# Reading a nanobody interface with the Rof antiterminator

The target is Rof, a transcriptional antiterminator from Pseudomonadota, and the binder is a nanobody of 119 residues. All structures and binding changes described here are computed predictions, not laboratory observations.

Target sequence: MSETPYAPIPCAQHERLEFAALTGQWLEVKIDGQKQRLRPLDVYTREGAEWLRAETDGGEALTLRLDRLVLAEDA

Starting design: EVQLVESGGGLVQPGGSLTLSCAASGSTSSILGMAWYRQAPGKKRELVAGIFEGGKLKYMDSVKGRFTISRDNAKNSVYLQMNSLRAEDTAVYYCAAEPEGHIYATYYWGQGTLVTVSS

A model of the two together, with the target as the first chain:
Amino acid sequence: MSETPYAPIPCAQHERLEFAALTGQWLEVKIDGQKQRLRPLDVYTREGAEWLRAETDGGEALTLRLDRLVLAEDA
Amino acid sequence: EVQLVESGGGLVQPGGSLTLSCAASGSTSSILGMAWYRQAPGKKRELVAGIFEGGKLKYMDSVKGRFTISRDNAKNSVYLQMNSLRAEDTAVYYCAAEPEGHIYATYYWGQGTLVTVSS
């Protein structure tokens, strides 16, 4: 059980992430205030929250809950 | 901690087949998904195939219809059956495990196994 309650993200952001996953696009994002580039692979639902499966520019793969991500344009 | 050990790589002719295996050990009950990635010289490591929570499958477009991922939960193992191999499939193939994270988690990686497709 997560200690931080999930806060749904705006539908427009959700659609941008799904479109990027479909098209293989790299996005600039902020996670905990730090910029990085991610290539989304999938958006999925688990335990009442939505998650991003993605690759980083440094060759790592990760999963994160969508409410921890801010698209850099919106920052 | 999770440890991943790949095997099954080698030299194969175009049009040939190869099966990669990956065994997970350690805290394996915390693994939600398993996947194969590959890295060719001068390229970034990229997802080849994954099998995730609920049996959900993902394949990169260039391998659809040629590669099949499968998972044996009792053995904590994942397999990649590679058929109709092409020169562009030459790469180091890495096993990856997606951990159960509470908000953010990075994957675990094996050491890699080299697959060379050459006449």

Numbering runs sequentially along each chain and follows no antibody scheme. Mutations are always in the binder, and each candidate is built on the best design so far.

In the starting design, CDR3 lies along a target strand, with binder I103, A105 and Y107 forming backbone hydrogen bonds to target R65, T63 and A61, respectively. Target R53 makes a salt bridge with binder E98 and rests against F52 of CDR2, while target R46 meets binder L32, E53 and G101. The framework also takes part, with binder Y37 and W109 lying against target A61.

## 1. L to E at position 32 and F to K at position 52

The predicted verdict on L32E with F52K is an impaired binder. In the starting design, L32 of CDR1 touches target R46 and F52 touches target R53. The candidate cannot be placed reliably, so its contacts are unknown. Lysine beside arginine may be repulsive, but either mutation could be responsible. Neither is kept.

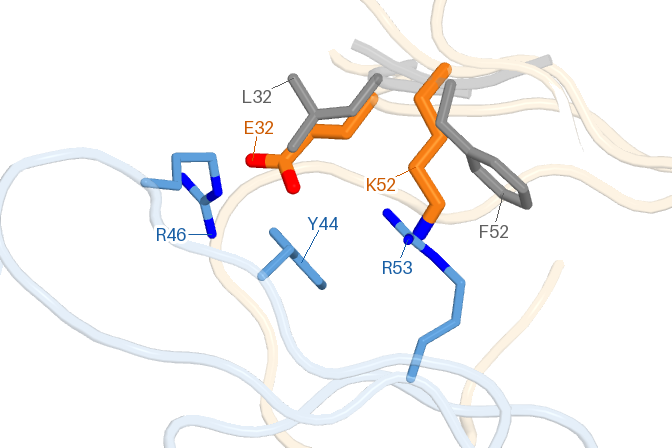
L32E and F52K, overlaid on the earlier pose near target Y44, R46 and R53, with old side chains gray, new ones orange and target residues blue. In every panel, a dashed line is a polar contact in that particular model; the text goes by what most predictions agree on, which may be fewer bonds.

## 2. F to E at position 52 and I to K at position 103

The binder bearing F52E and I103K is predicted to underperform the starting design. No dependable arrangement emerges. Glutamate might complement target R53, but it replaces a ring that lay against that residue, and lysine brings positive charge to where binder I103 touched target R65 and R68. The starting design stays.

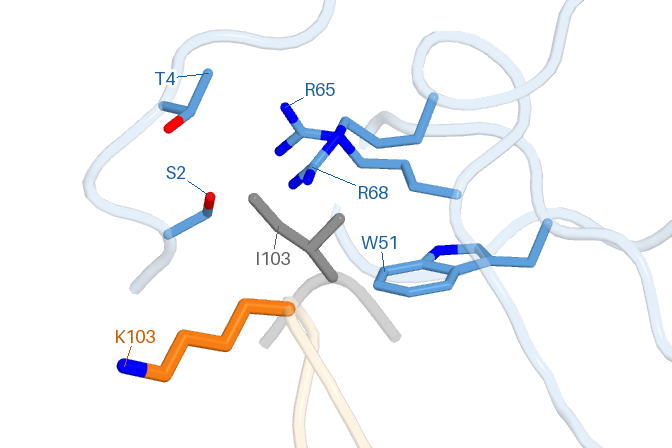
I103K, overlaid on the earlier pose near target T4, W51, R65 and R68.

## 3. L to N at position 32 and E to L at position 100

Computed binding after L32N and E100L is better than that of the starting design. Binder N32 exchanges leucine's packing for a hydrogen bond to target R46. In CDR3, E100 sat near the similarly charged target E47, whereas L100 is neutral and leans on R46. Relief of repulsion is a plausible cause, although the mutations are not tested separately. Both are carried forward.

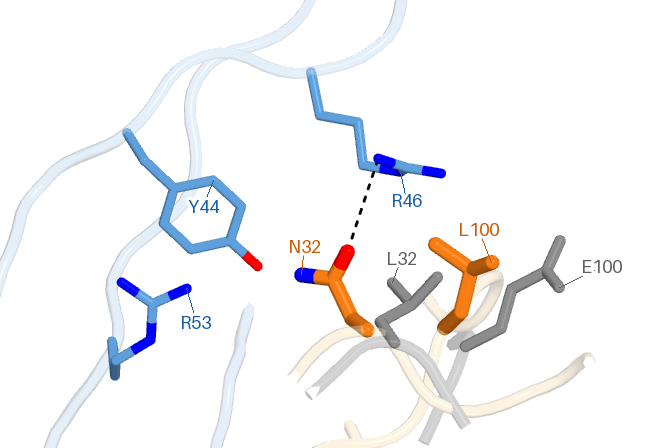
L32N and E100L beside target Y44, R46 and R53.

## 4. L to H at position 100 and Y to N at position 104

With L100H and Y104N in place, modelled binding is weaker than for the best design so far. Binder H100 still touches target R46 and adds a hydrogen bond to it. However, binder Y104 covered target I31, L62 and L64, and N104 reaches only L64. A polar amide may suit this nonpolar patch poorly, though contacts also shift elsewhere. Both mutations are dropped.

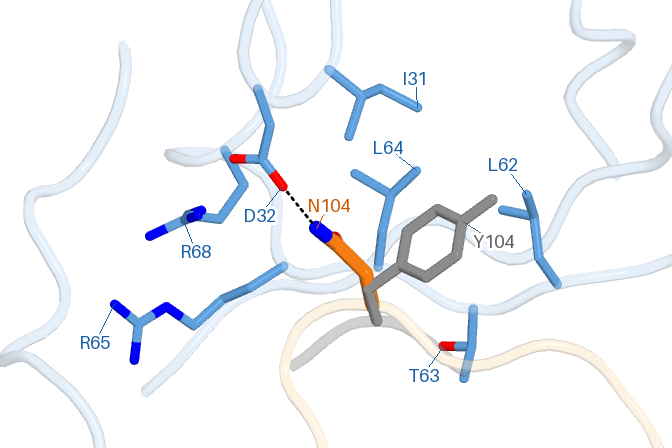
Y104N beside target I31, L62 and L64.

## 5. F to Y at position 52

F52Y reads as a non-event for predicted binding. Either ring lies against target R53, and the added hydroxyl finds no new partner. The binder keeps F52.

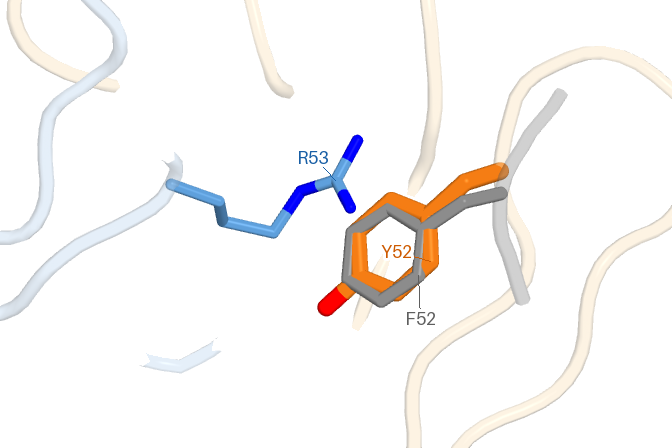
F52Y beside target R53.

## 6. Y to H at position 107

For Y107H, the computed consequence for complex formation is a loss. Binder Y107 covers target A61 and L62 while pairing with the A61 backbone. The histidine candidate has no trustworthy placement, and its smaller, more polar ring may cover these nonpolar side chains less well. Y107 stays.

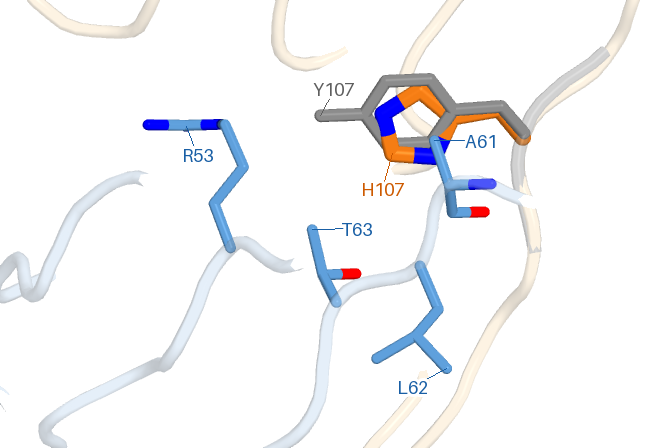
Y107H near target R53, A61, L62 and T63.

## 7. I to Y at position 103

The I103Y candidate is predicted to be an improved binder. Tyrosine preserves isoleucine's backbone pairing with target R65 and its packing against R65 and R68, and adds a hydrogen bond to the backbone of target T4. Nearby, binder G101 gains a backbone hydrogen bond to target R46. Tyrosine seems to offer both a broad face for the arginines and a polar tip that reaches the target's N-terminal loop. Y103 is carried forward.

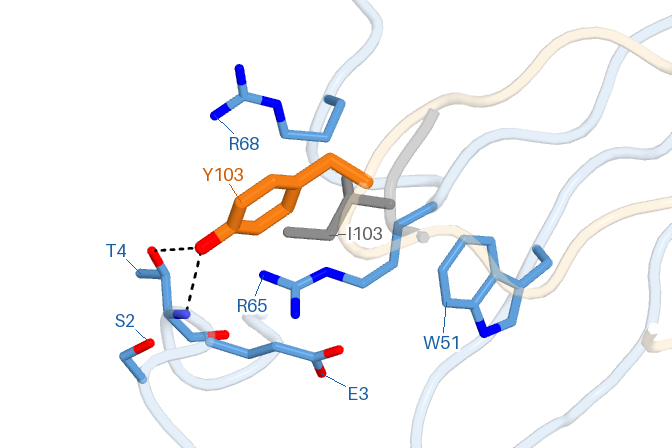
I103Y among target E3, T4, W51, R65 and R68.

## 8. E to Q at position 98 and Y to S at position 103

The binder bearing E98Q and Y103S falls far short of the best design so far in predicted binding. Its position on the target is uncertain. Glutamine lacks the charge behind the salt bridge to target R53, and serine lacks tyrosine's reach toward target T4 and R68. Either loss could matter, and neither mutation is kept.

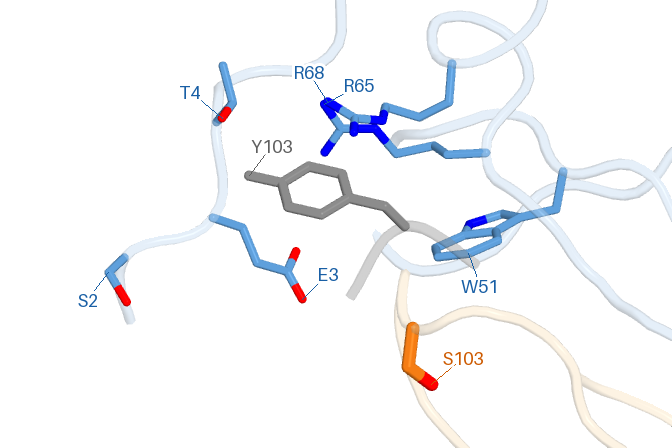
Y103S, overlaid on the earlier pose near target T4, R65 and R68.

## 9. F to Y at position 52, alongside Y103

Expected binding after F52Y is on par with that of the best design so far. The ring again rests on target R53. Neighboring binder E53 gains contact with target Y44 and a salt bridge to R53, which shows that extra contacts need not improve a prediction. F52 remains.

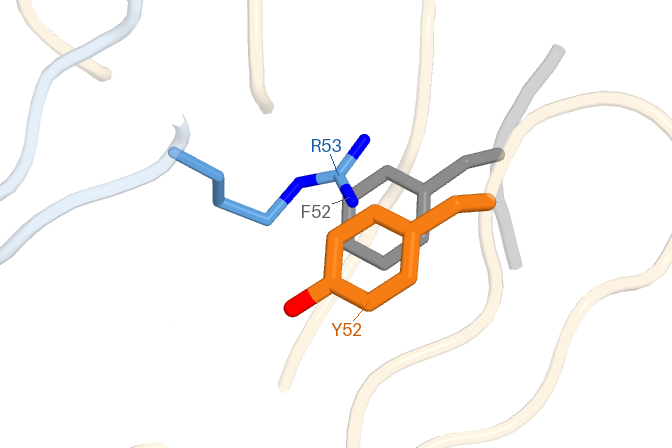
F52Y next to target R53.

## 10. Y to L at positions 103 and 107

With Y103L and Y107L in place, predicted binding is far weaker than for the best design so far. The tyrosines lay at opposite ends of the paired strand, against target R65 and R68 and against target A61 and L62. No reliable complex results, which suggests that hydrophobicity alone cannot replace a flat ring at one or both sites. Both tyrosines stay.

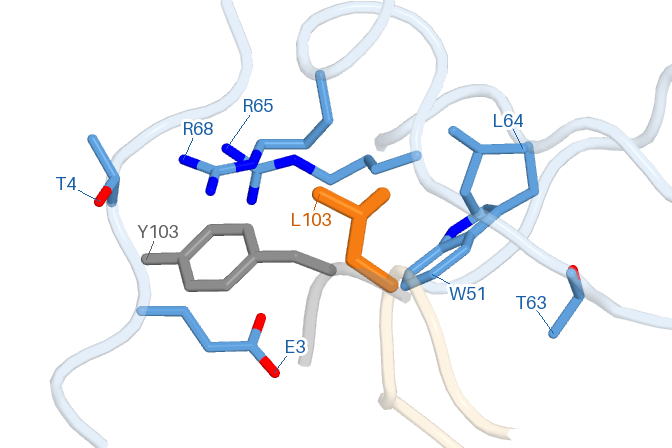
Y103L, overlaid on the earlier pose near target T4, R65 and R68.

## 11. Y to F at position 107

Y107F amounts to a gain for computed binding. Phenylalanine keeps the backbone bond to target A61 and the packing against A61 and L62, while framework Y37 gains a hydrogen bond to target E55. The unchanged local contacts do not explain the gain, though a ring without a hydroxyl may be easier to bury here. F107 is carried forward.

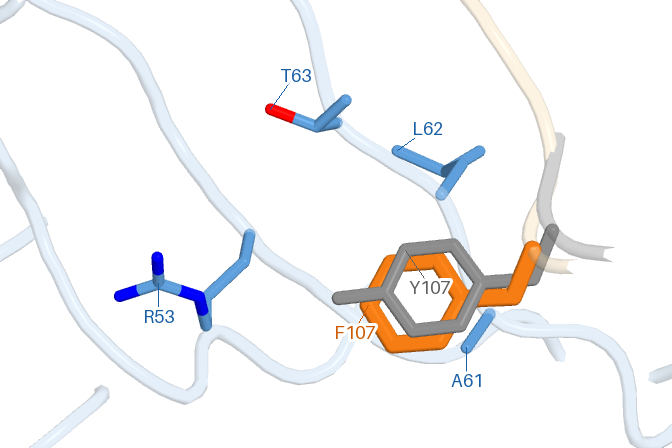
Y107F beside target R53, A61, L62 and T63.

## 12. L to I at position 100

L100I makes no appreciable difference to predicted complex formation. Both isomers lean on target R46, so the exact branching of this side chain appears unimportant. L100 is retained.

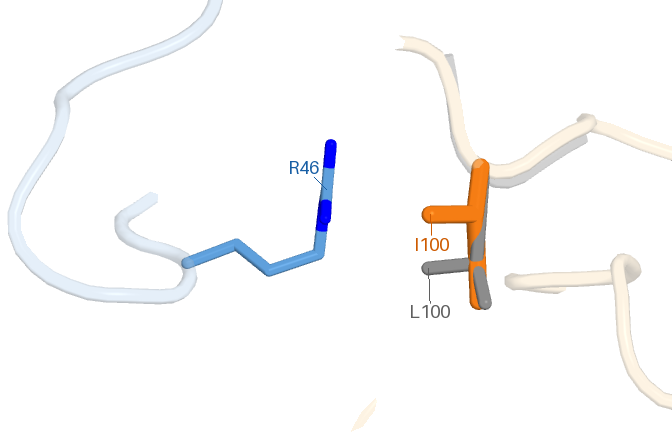
L100I beside target R46.

## 13. G to A at position 101 and Y to T at position 104

The computed verdict on G101A with Y104T is an improved binder. Binder A101 keeps the backbone bond to target R46 and now touches target W51. Binder T104 holds on to target L64 but gives up tyrosine's contact with L62. Elsewhere, binder Y103 gains contact with target E3, and binder E98 loses packing against target R53. Alanine's methyl group may fill a small gap, but the credit cannot be divided. Both mutations are carried forward.

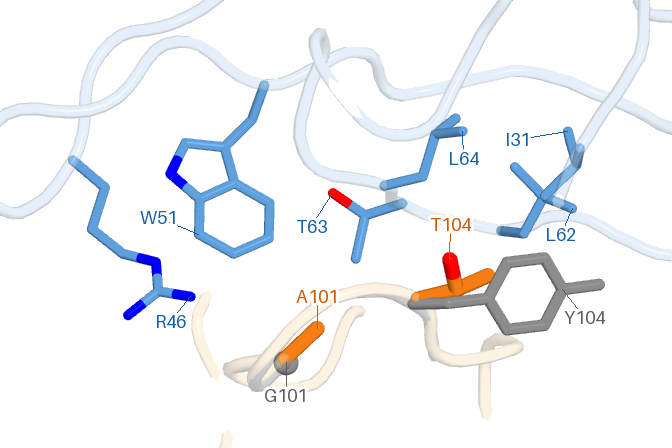
G101A and Y104T among target R46, W51, L62 and L64.

## 14. F to H at position 52 and Y to H at position 103

The binder bearing F52H and Y103H is predicted to underperform the best design so far by a wide margin. Binder F52 covered target R53, and Y103 spanned target E3, T4, R65 and R68. The new contacts cannot be assigned with confidence, but histidine may be too small or too polar at one or both sites. Neither mutation is kept.

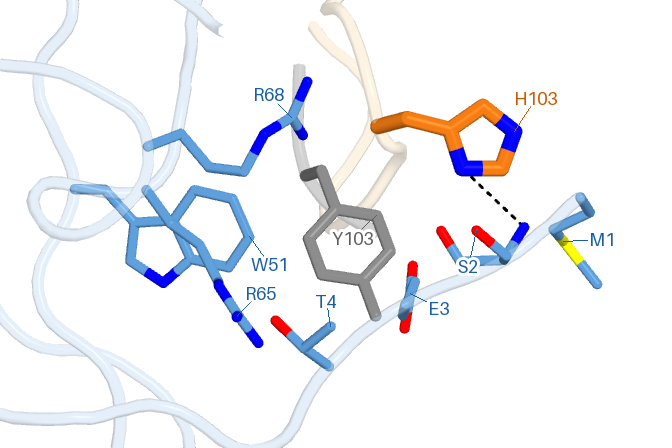
Y103H near target E3, T4, R65 and R68.

## 15. F to D at position 107

Modelled binding after F107D is worse than that of the best design so far. Aspartate keeps the contacts with target A61 and forms a salt bridge with target R53, but loses L62. Among other shifts, the hydrogen bonds from binder Y37 to target E55 and from binder Y103 to target T4 disappear. The new charge pair apparently cannot repay these losses. F107 stays.

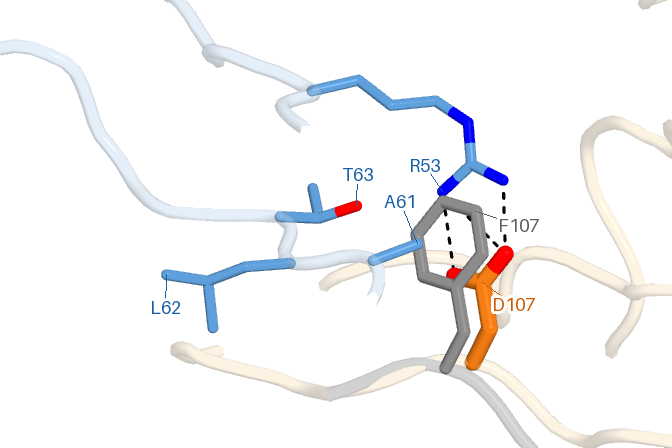
F107D beside target R53, A61, L62 and T63.

## 16. F to M at position 107

With F107M in place, binding is expected to be far weaker than for the best design so far. The candidate finds no convincing placement. Methionine is nonpolar but flexible, so the surface at target A61 and L62 probably favors a rigid, flat ring. The mutation is dropped.

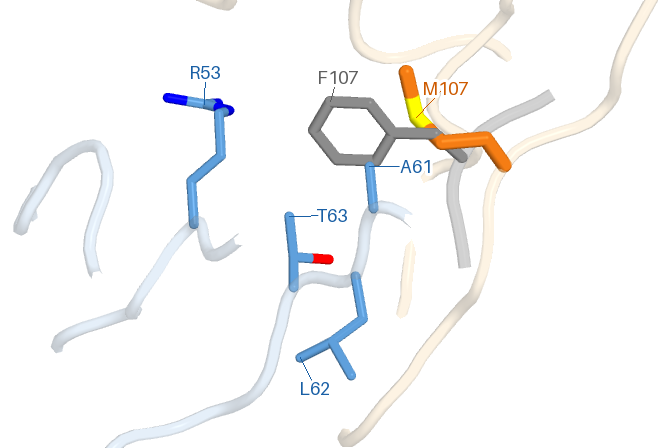
F107M near target R53, A61, L62 and T63.

## 17. T to V at position 104

T104V proves uneventful for predicted binding. Valine has a methyl group in place of threonine's hydroxyl, and both residues touch target L64, so the hydroxyl seems dispensable. T104 remains.

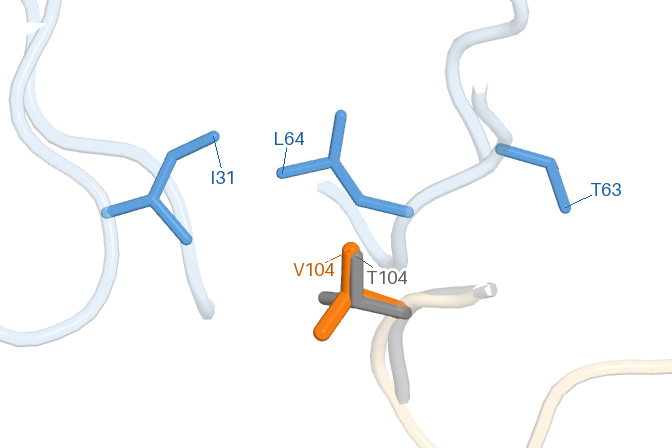
T104V beside target I31, T63 and L64.

## 18. N to F at position 32 and L to Q at position 100

For N32F with L100Q, the computed effect on complex formation is a loss. Binder N32 only grazed target Y44, R46 and R53, and F32 now rests on R46. Binder Q100, however, gives up most of leucine's contact with that arginine. This lost packing may outweigh the gains, which include a salt bridge from binder E53 to target R46, but neither mutation is isolated. Both are dropped.

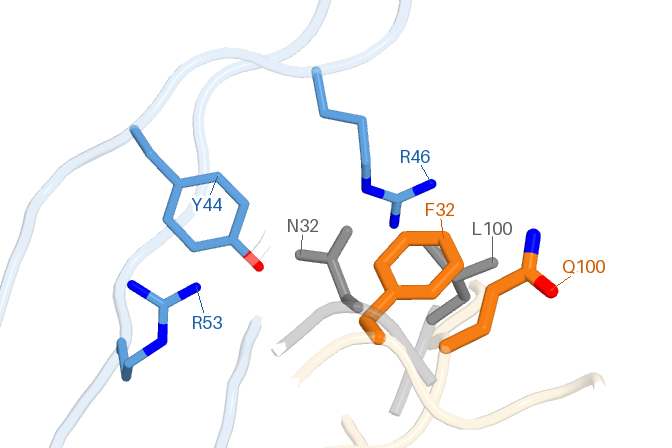
N32F and L100Q beside target Y44, R46 and R53.

## What the target wants from a binder

Candidate 13 is the best design overall. It carries L32N, E100L, G101A, I103Y, Y104T and Y107F, its interface is modelled with confidence, and its predicted binding is far better than that of the starting design.

Final design: EVQLVESGGGLVQPGGSLTLSCAASGSTSSINGMAWYRQAPGKKRELVAGIFEGGKLKYMDSVKGRFTISRDNAKNSVYLQMNSLRAEDTAVYYCAAEPLAHYTATFYWGQGTLVTVSS

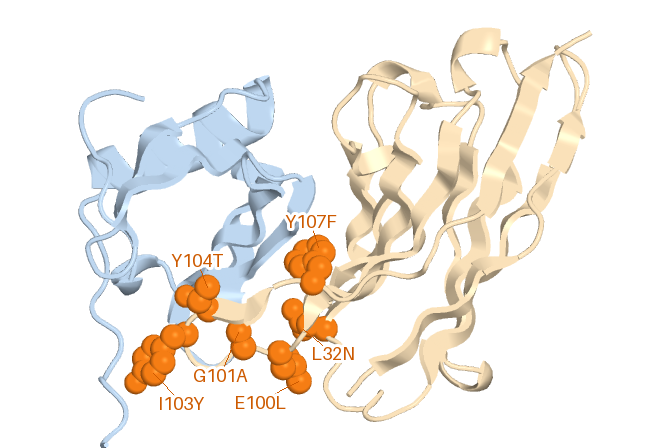
The whole final complex, with the target pale blue, the binder pale orange and the side chains that differ from the start as orange spheres.

The predictions favor a CDR3 that pairs its backbone with the target strand from A61 to R65 and presents an aromatic ring at each end. Single mutations give the clearest evidence: tyrosine at binder position 103, against target R65 and R68 and within reach of T4, and phenylalanine at position 107, over target A61 and L62.

Around these anchors, the favored binders have leucine or isoleucine at position 100 against target R46, alanine at 101 against target W51, threonine or valine at 104 against target L64, and asparagine at 32. These preferences are less certain because the gains come from paired mutations. Target R53 accepts phenylalanine or tyrosine at binder position 52 and retains its salt bridge with binder E98. The framework contacts are not tested directly.

The predictions argue against histidine, aspartate or methionine at binder position 107. More tentatively, they disfavor like charges at close range, polar replacements for binder L100, and charged or small polar side chains at positions 52 and 103. On this surface, they give little reason to trade established packing for a new hydrogen bond or salt bridge at the aromatic anchors.